The target, a DUF192 domain-containing protein from Bacillota: MEIYNTTRQVVLAEDVQVAVNFFDRLKGLLGRREFRVGEGLLLKPCRAVHSCFMLFPIDVVFLDDQMVVVHIIEGLPPFRLSPVIYEASSVLELPAGVTRLSGTRIGDRLSLRVSFH

The starting design, a 72-residue minibinder: SVAEEVRALINEARSYELSPEVKGVVDFLEANLIKYEALEAKGEATELQREQMEGVVLQLEDLIEIAREAQQ

Predicted starting complex, target first:
Amino acid sequence: MEIYNTTRQVVLAEDVQVAVNFFDRLKGLLGRREFRVGEGLLLKPCRAVHSCFMLFPIDVVFLDDQMVVVHIIEGLPPFRLSPVIYEASSVLELPAGVTRLSGTRIGDRLSLRVSFH
Amino acid sequence: SVAEEVRALINEARSYELSPEVKGVVDFLEANLIKYEALEAKGEATELQREQMEGVVLQLEDLIEIAREAQQ
């Protein structure tokens, strides 16, 4: 699965895992020393995250039910809490720097697509 | 208050048999609650910090639901 920023016409991640509950997220990131470029984690449903057990900072993108970006946290450090974003229905976690390098900002529309790579 | 709600959810979460990893998450969330309670008692808690505690409520509710299902 990949995440594409339709507004900016840029791929944000080519290998996206979708987590539907807390344990799936924990299993996907537990013990990792890095979040590789091209990787992503989509938490759905989700309105708030924490970075407990993360060993590296991440970019956090909050999405509404239309996959429109409603909030961004760039470079959330380990052992931190996000605020709750009530407008959000899902949260996309990316390697730190991806939102800046892609030019992704609030109001952009994203899409989840099948990846053939 | 949001702090009282978080405390109640932590107590409920700990009533389940939790794996070491999940217990570590609960401990982390409680550490953040303790910091928030201290700030609230001094009248220094910010809206951002309050919103973080609202997020903790949602995360604990998800954790409890999963823990409850695992023990059925």

The site on the target includes a helical stretch carrying F22, F23, R25 and L26, flanked by loop residues N21 and L30. The rest is loop as well: R47 to H50, C52 and F53 in one segment, and F79 to V84 and Y86 in another. All structures and outcomes here are computed rather than measured, so read each effect on binding as a prediction.

The starting design is the first running best. Q52K edits the binder's helix 3, where the contacts of Q52 are unknown because this design cannot be placed reliably on the target. My read on the prediction is a loss in affinity. The variant has no reliable placement either, so no contact explains the loss, and Q52 stays.

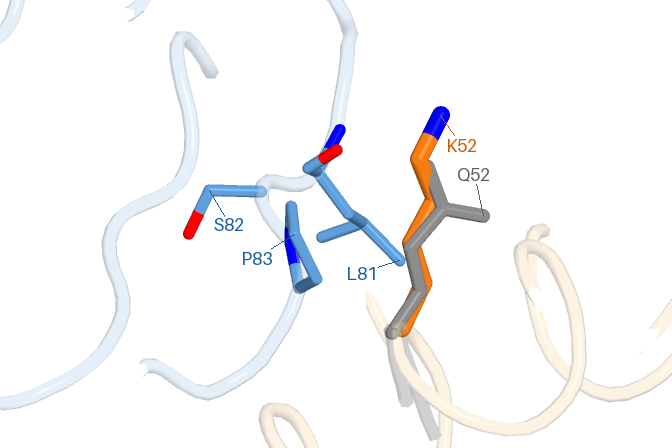
Q52K is shown near target L81, S82 and P83, with the old side chain gray, the new one orange and target residues blue. Only one of the repeated predictions is pictured each time, with dashes for its possible hydrogen bonds; the description keeps to bonds found in a majority of the models.

I66D puts an acid in place of a helix 3 isoleucine whose contacts are likewise unknown. The variant is predicted to bind far more strongly and becomes the running best. The binder now has a defined position, with D66 against target N21, F22 and F23 and hydrogen-bonded to the backbone of both phenylalanines. Aspartate suits the exposed amides at the start of a helix, which may help anchor it.

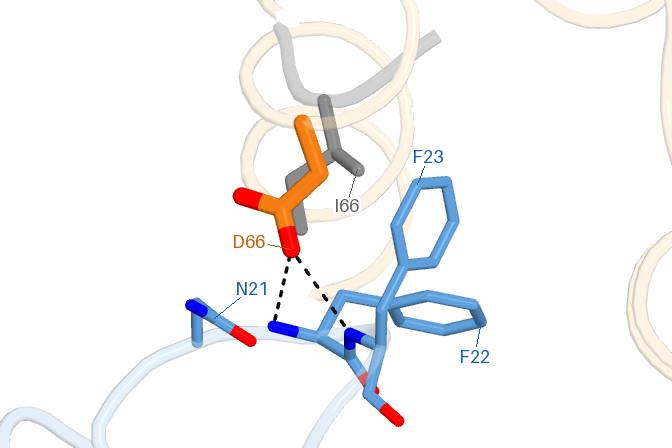
I66D is shown with target N21, F22 and F23.

D66Y replaces that hydrogen-bonding aspartate with a large aromatic residue. Under this edit, predicted affinity hardly moves, and D66 stays. Y66 rests on target F22 and F23 without the backbone bonds, and binder V22 loses target F23. Aromatic packing may compensate, so those bonds seem to be just one way of holding this patch.

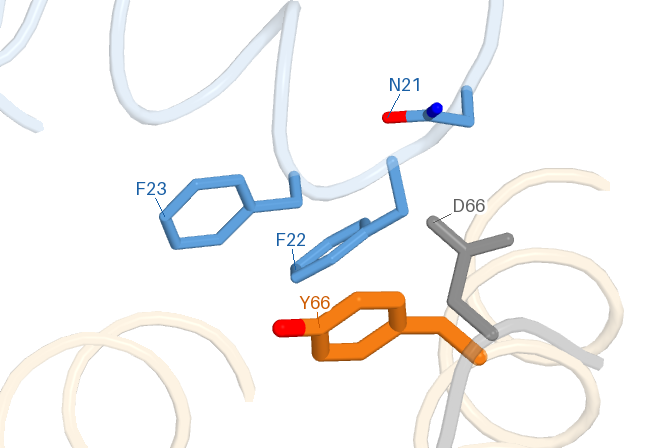
D66Y is shown with target N21, F22 and F23.

Q52F replaces a glutamine that now lies against target L81 and hydrogen-bonds to its backbone. Relative to the running best, predicted binding deteriorates sharply. The binder no longer settles reliably on the target, perhaps because phenylalanine adds bulk and cannot make that bond.

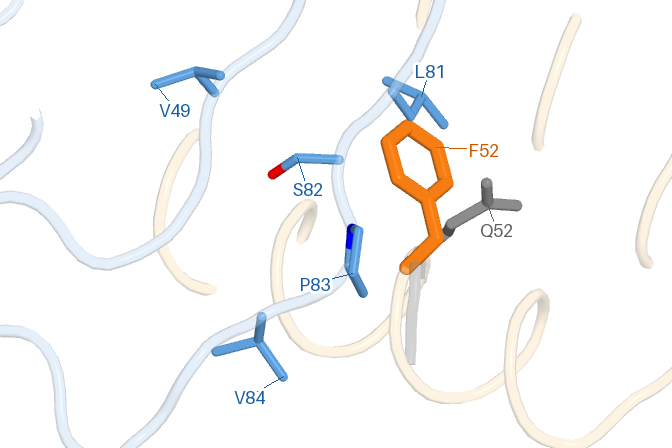
Q52F is overlaid on the earlier pose, near target V49 and L81 to V84.

F28P edits helix 2, where the binder's ring touches target H50, C52, F79, R80 and L81. The variant's modelled affinity is far lower than that of the running best. No dependable placement remains. Proline removes the aromatic surface and probably distorts the helix too.

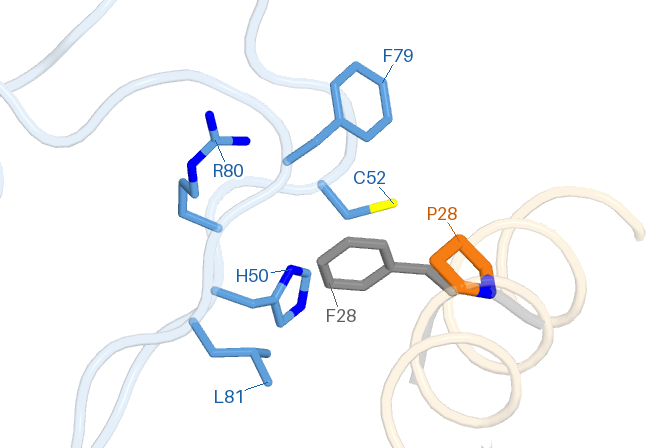
F28P is overlaid on the earlier pose, near target H50, C52 and F79 to L81.

L48E puts a charge where a helix 3 leucine rests on target P83. Predicted binding after the edit is much reduced. E48 finds no lasting partner. Binder E51 loses target P83 and its backbone bond to V84, and target V84 now meets binder L58 in place of E54. A carboxylate probably suits the nonpolar proline ring poorly, unsettling the neighboring contacts.

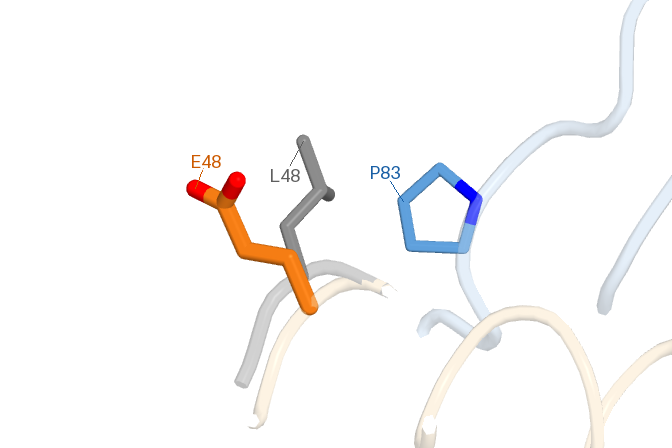
L48E is shown with target P83.

L48A trims the same leucine on target P83 to a methyl group. My read on the prediction is a large loss in affinity. A48 makes no stable contact, and binder E51 and E54 lose the same holds on target P83 and V84. Since alanine is neutral, missing nonpolar bulk is a likelier common cause than charge.

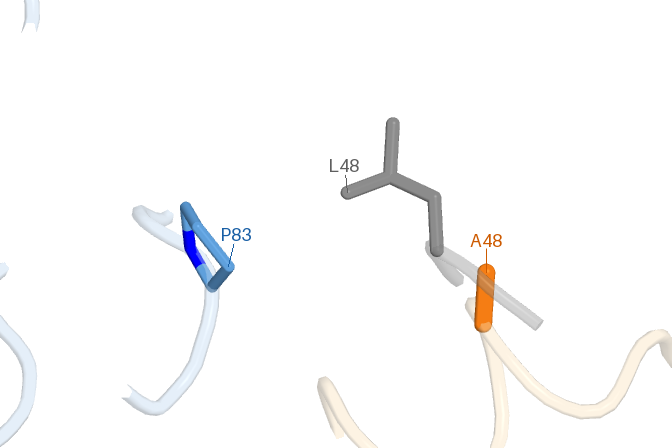
L48A is shown with target P83.

E51L replaces a helix 3 glutamate that touches target P83 and forms a backbone-to-backbone hydrogen bond with V84. The variant is expected to bind more strongly, and the edit joins I66D in the running best. L51 keeps both interactions and adds packing against target V84, probably because leucine better matches this nonpolar loop surface.

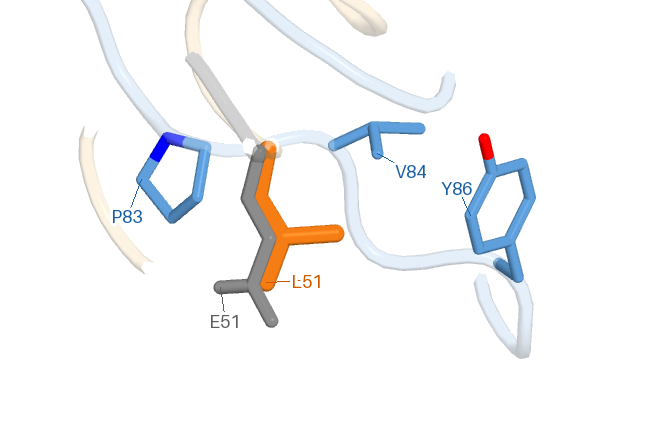
E51L is shown with target P83, V84 and Y86.

F28M substitutes a flexible nonpolar chain for the ring lying among target H50, C52, F79, R80 and L81. Under this edit, computed affinity moves steeply downward. M28 keeps target H50, C52 and L81 but loses F79 and R80, suggesting that the position needs the ring's breadth as well as its hydrophobicity.

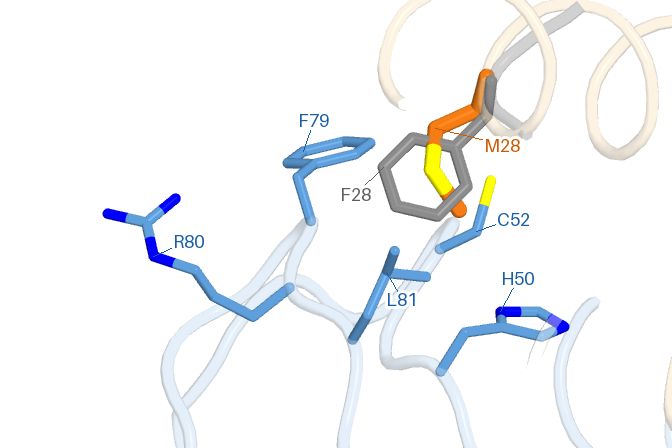
F28M is shown with target H50, C52 and F79 to L81.

E21D shortens a helix 2 acid that touches target L30. Relative to the running best, predicted binding is essentially unchanged, so E21 stays. D21 still reaches target L30, so length seems unimportant here. New packing of binder V25 on target L26 and binder E54 on target Y86 brings no evident benefit.

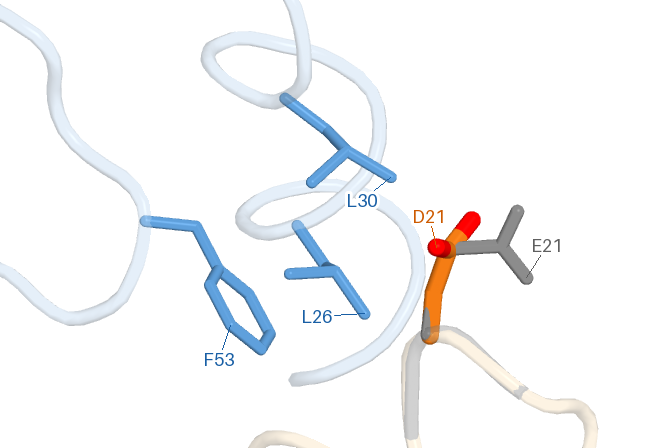
E21D is shown with target L26, L30 and F53.

M53W enlarges a helix 3 residue that only grazes target L81. The variant's modelled affinity is far lower than that of the running best. Its placement becomes uncertain, which the faint original contact does not explain. Tryptophan may crowd the interface or the binder's own helices.

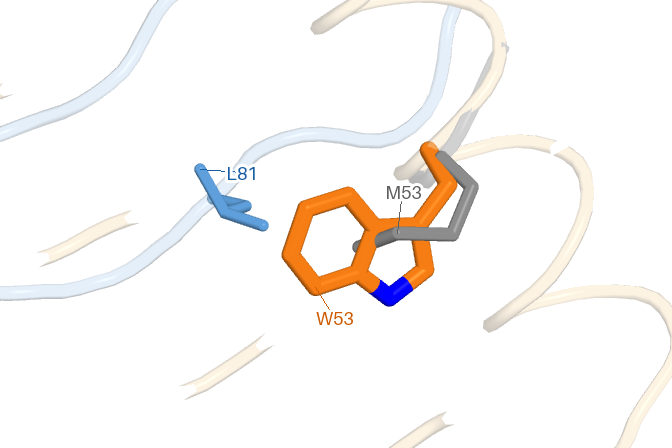
M53W is overlaid on the earlier pose, near target L81.

L51I swaps in an isomer of the leucine that covers target P83 and V84 and bonds to the latter's backbone. Predicted binding after the edit is greatly reduced. I51 touches both residues, but the backbone bond disappears, as does the bond from binder Q59 to the backbone of target H50. Branching next to the main chain may shift the helix out of hydrogen-bonding alignment.

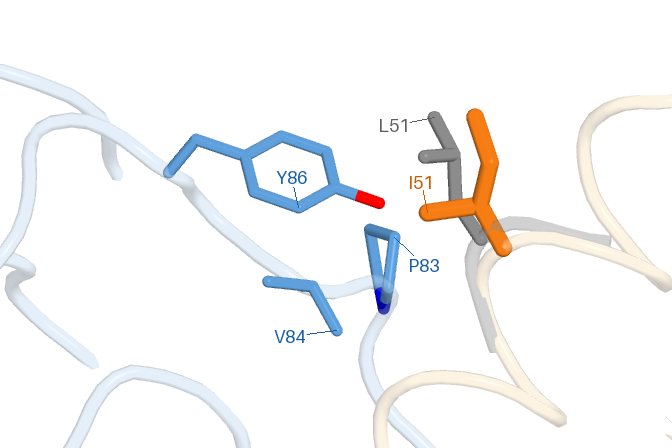
L51I is shown with target P83, V84 and Y86.

F28E puts an acid in place of the ring that contacts target H50, C52 and F79 to L81. My read on the prediction is a large loss in affinity. E28 retains only target C52 and F79, and a new hydrogen bond from binder Q59 to target H50 does not make up the difference. As with proline and methionine, the missing aromatic face is the likely problem.

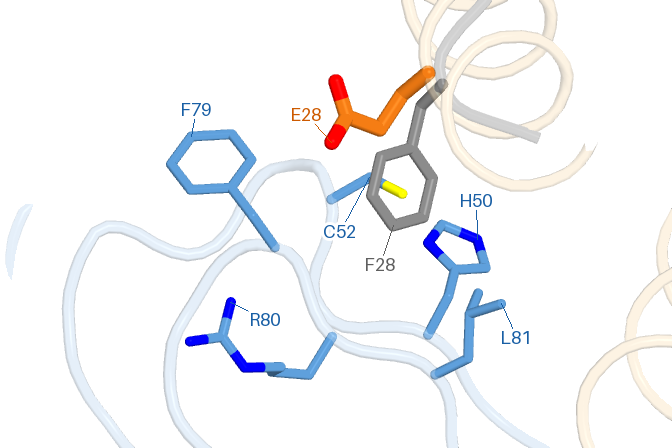
F28E is shown with target H50, C52 and F79 to L81.

L51Q exchanges the leucine on target P83 and V84 for a polar amide. The variant is predicted to bind less strongly. Q51 keeps target P83 and the backbone bond but loses the V84 packing, while binder E54 loses its hydrogen bond to target Y86. Its resemblance to the earlier glutamate suggests that leucine's advantage is covering the valine while preserving the backbone bond.

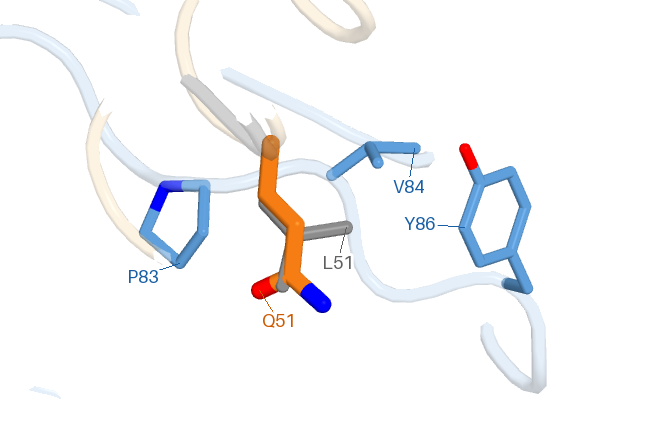
L51Q is shown with target P83, V84 and Y86.

L63E replaces a helix 3 leucine lying against target F22. Under this edit, computed affinity moves downward. E63 still meets that ring, but binder D66 loses its packing on target N21 and F22, and binder Q59 its bond to target H50. Binder E21 and E54 gain contacts with target L26 and Y86, respectively, yet a charge beside the aromatic patch probably costs more.

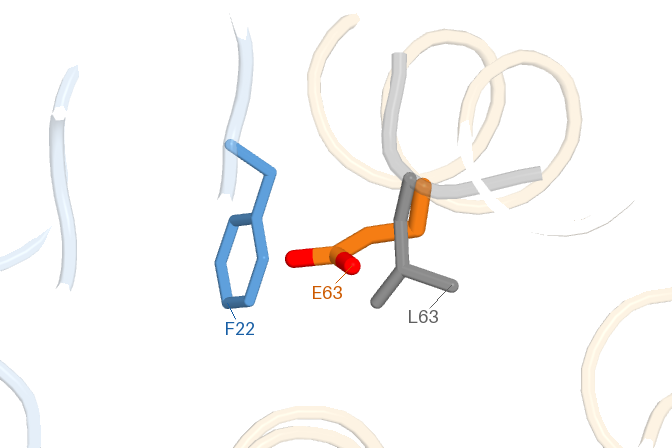
L63E is shown with target F22.

L29F enlarges a helix 2 leucine that just brushes target L81. Relative to the running best, predicted binding improves, and the edit is carried forward. F29 sits against target L81 and H50, while binder F28 gives up its contact with that histidine. The added ring probably fills space that leucine leaves open.

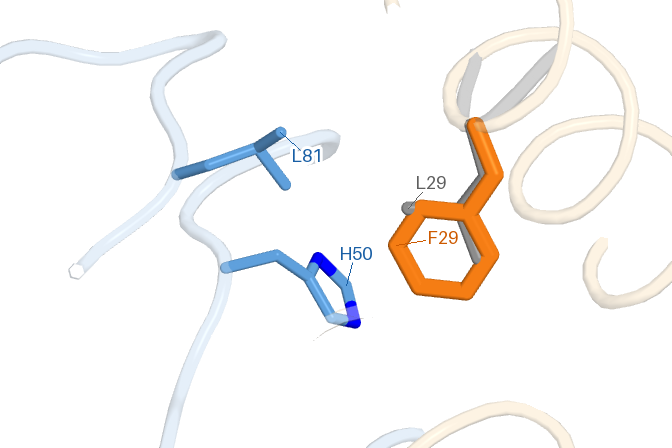
L29F is shown with target H50 and L81.

E54Q neutralizes a helix 3 glutamate that touches and hydrogen-bonds to target Y86. The variant's modelled affinity is about the same as that of the running best, and E54 stays. Q54 leaves the tyrosine for target V84, apparently an even trade.

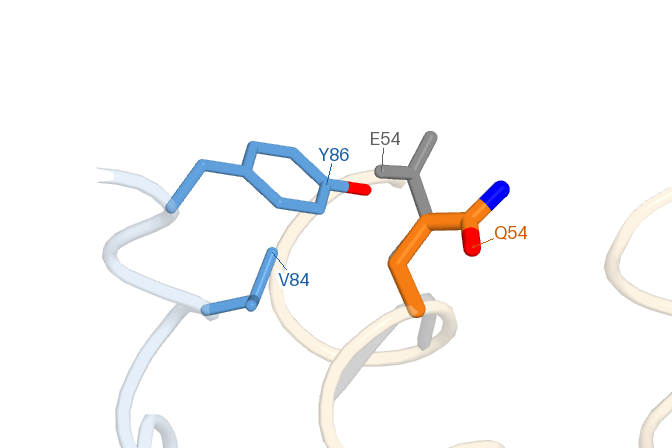
E54Q is shown with target V84 and Y86.

L48V shortens the leucine that rests on target P83. Predicted binding after the edit is about unchanged, and L48 stays. V48 only skims the proline, yet the neighboring contacts survive. Valine may supply enough nonpolar bulk where alanine and glutamate do not, or binder L51 and F29, absent from those variants, may make the position more forgiving.

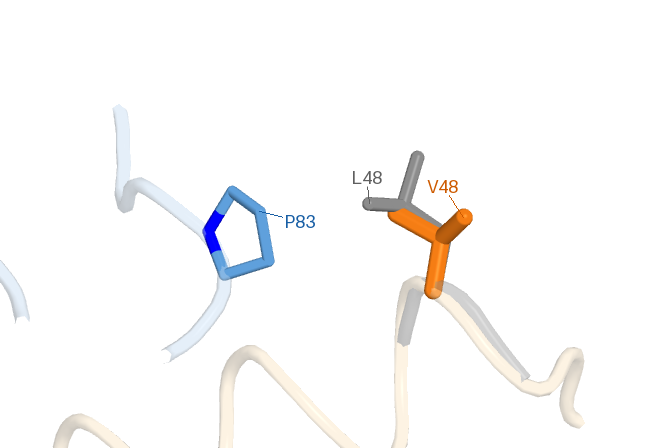
L48V is shown with target P83.

V22A trims a helix 2 valine that lies against target F22 and F23. My read on the prediction is no real difference in affinity, so V22 stays. A22 makes only glancing contact with target F22, F23 and L26, while binder E21 picks up target L26. Either the valine contributes little or the new contact offsets its loss.

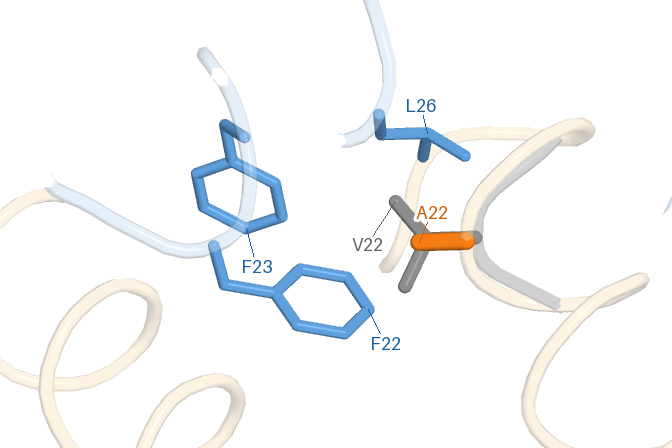
V22A is shown with target F22, F23 and L26.

The best design overall carries I66D, E51L and L29F. It has a confidently modelled interface and is predicted to bind far better than the start.

Its sequence: SVAEEVRALINEARSYELSPEVKGVVDFFEANLIKYEALEAKGEATELQRLQMEGVVLQLEDLIEDAREAQQ

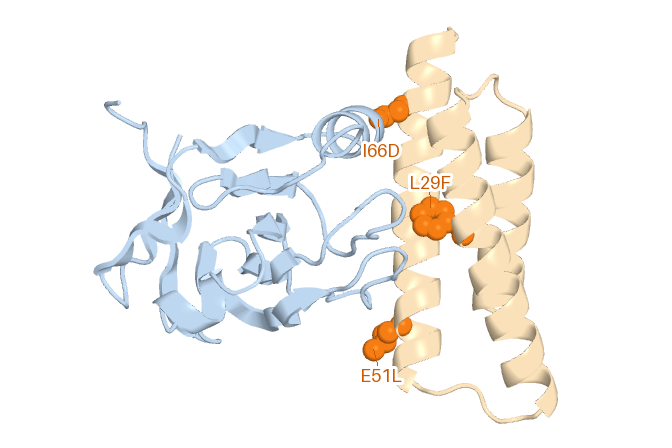
The final complex is shown with the target pale blue, the binder pale orange and the side chains from I66D, E51L and L29F as orange spheres.

Against this target, the predictions favor a binder that combines well-shaped nonpolar packing with hydrogen bonds to the target's backbone. On binder helix 2, they favor phenylalanines at 28 and 29, which together cover target H50, C52 and F79 to L81. On helix 3, they favor leucine at 51 against target P83 and V84, leucine or valine at 48 beside it, and glutamine at 52 to reach the backbone of target L81. The target's F22 and F23 patch is best met by leucine at binder 63 and aspartate at 66, where tyrosine does about as well. Binder Q59 bonds to the backbone of target H50 and binder D62 forms a salt bridge with target R25, though no variant tests either directly.

Binder positions 21, 22 and 54 tolerate the modest edits tried. The predictions disfavor acids at 28, 48, 51 and 63, loss of the aromatic ring at 28, alanine at 48, isoleucine or glutamine at 51, lysine or phenylalanine at 52, and tryptophan at 53.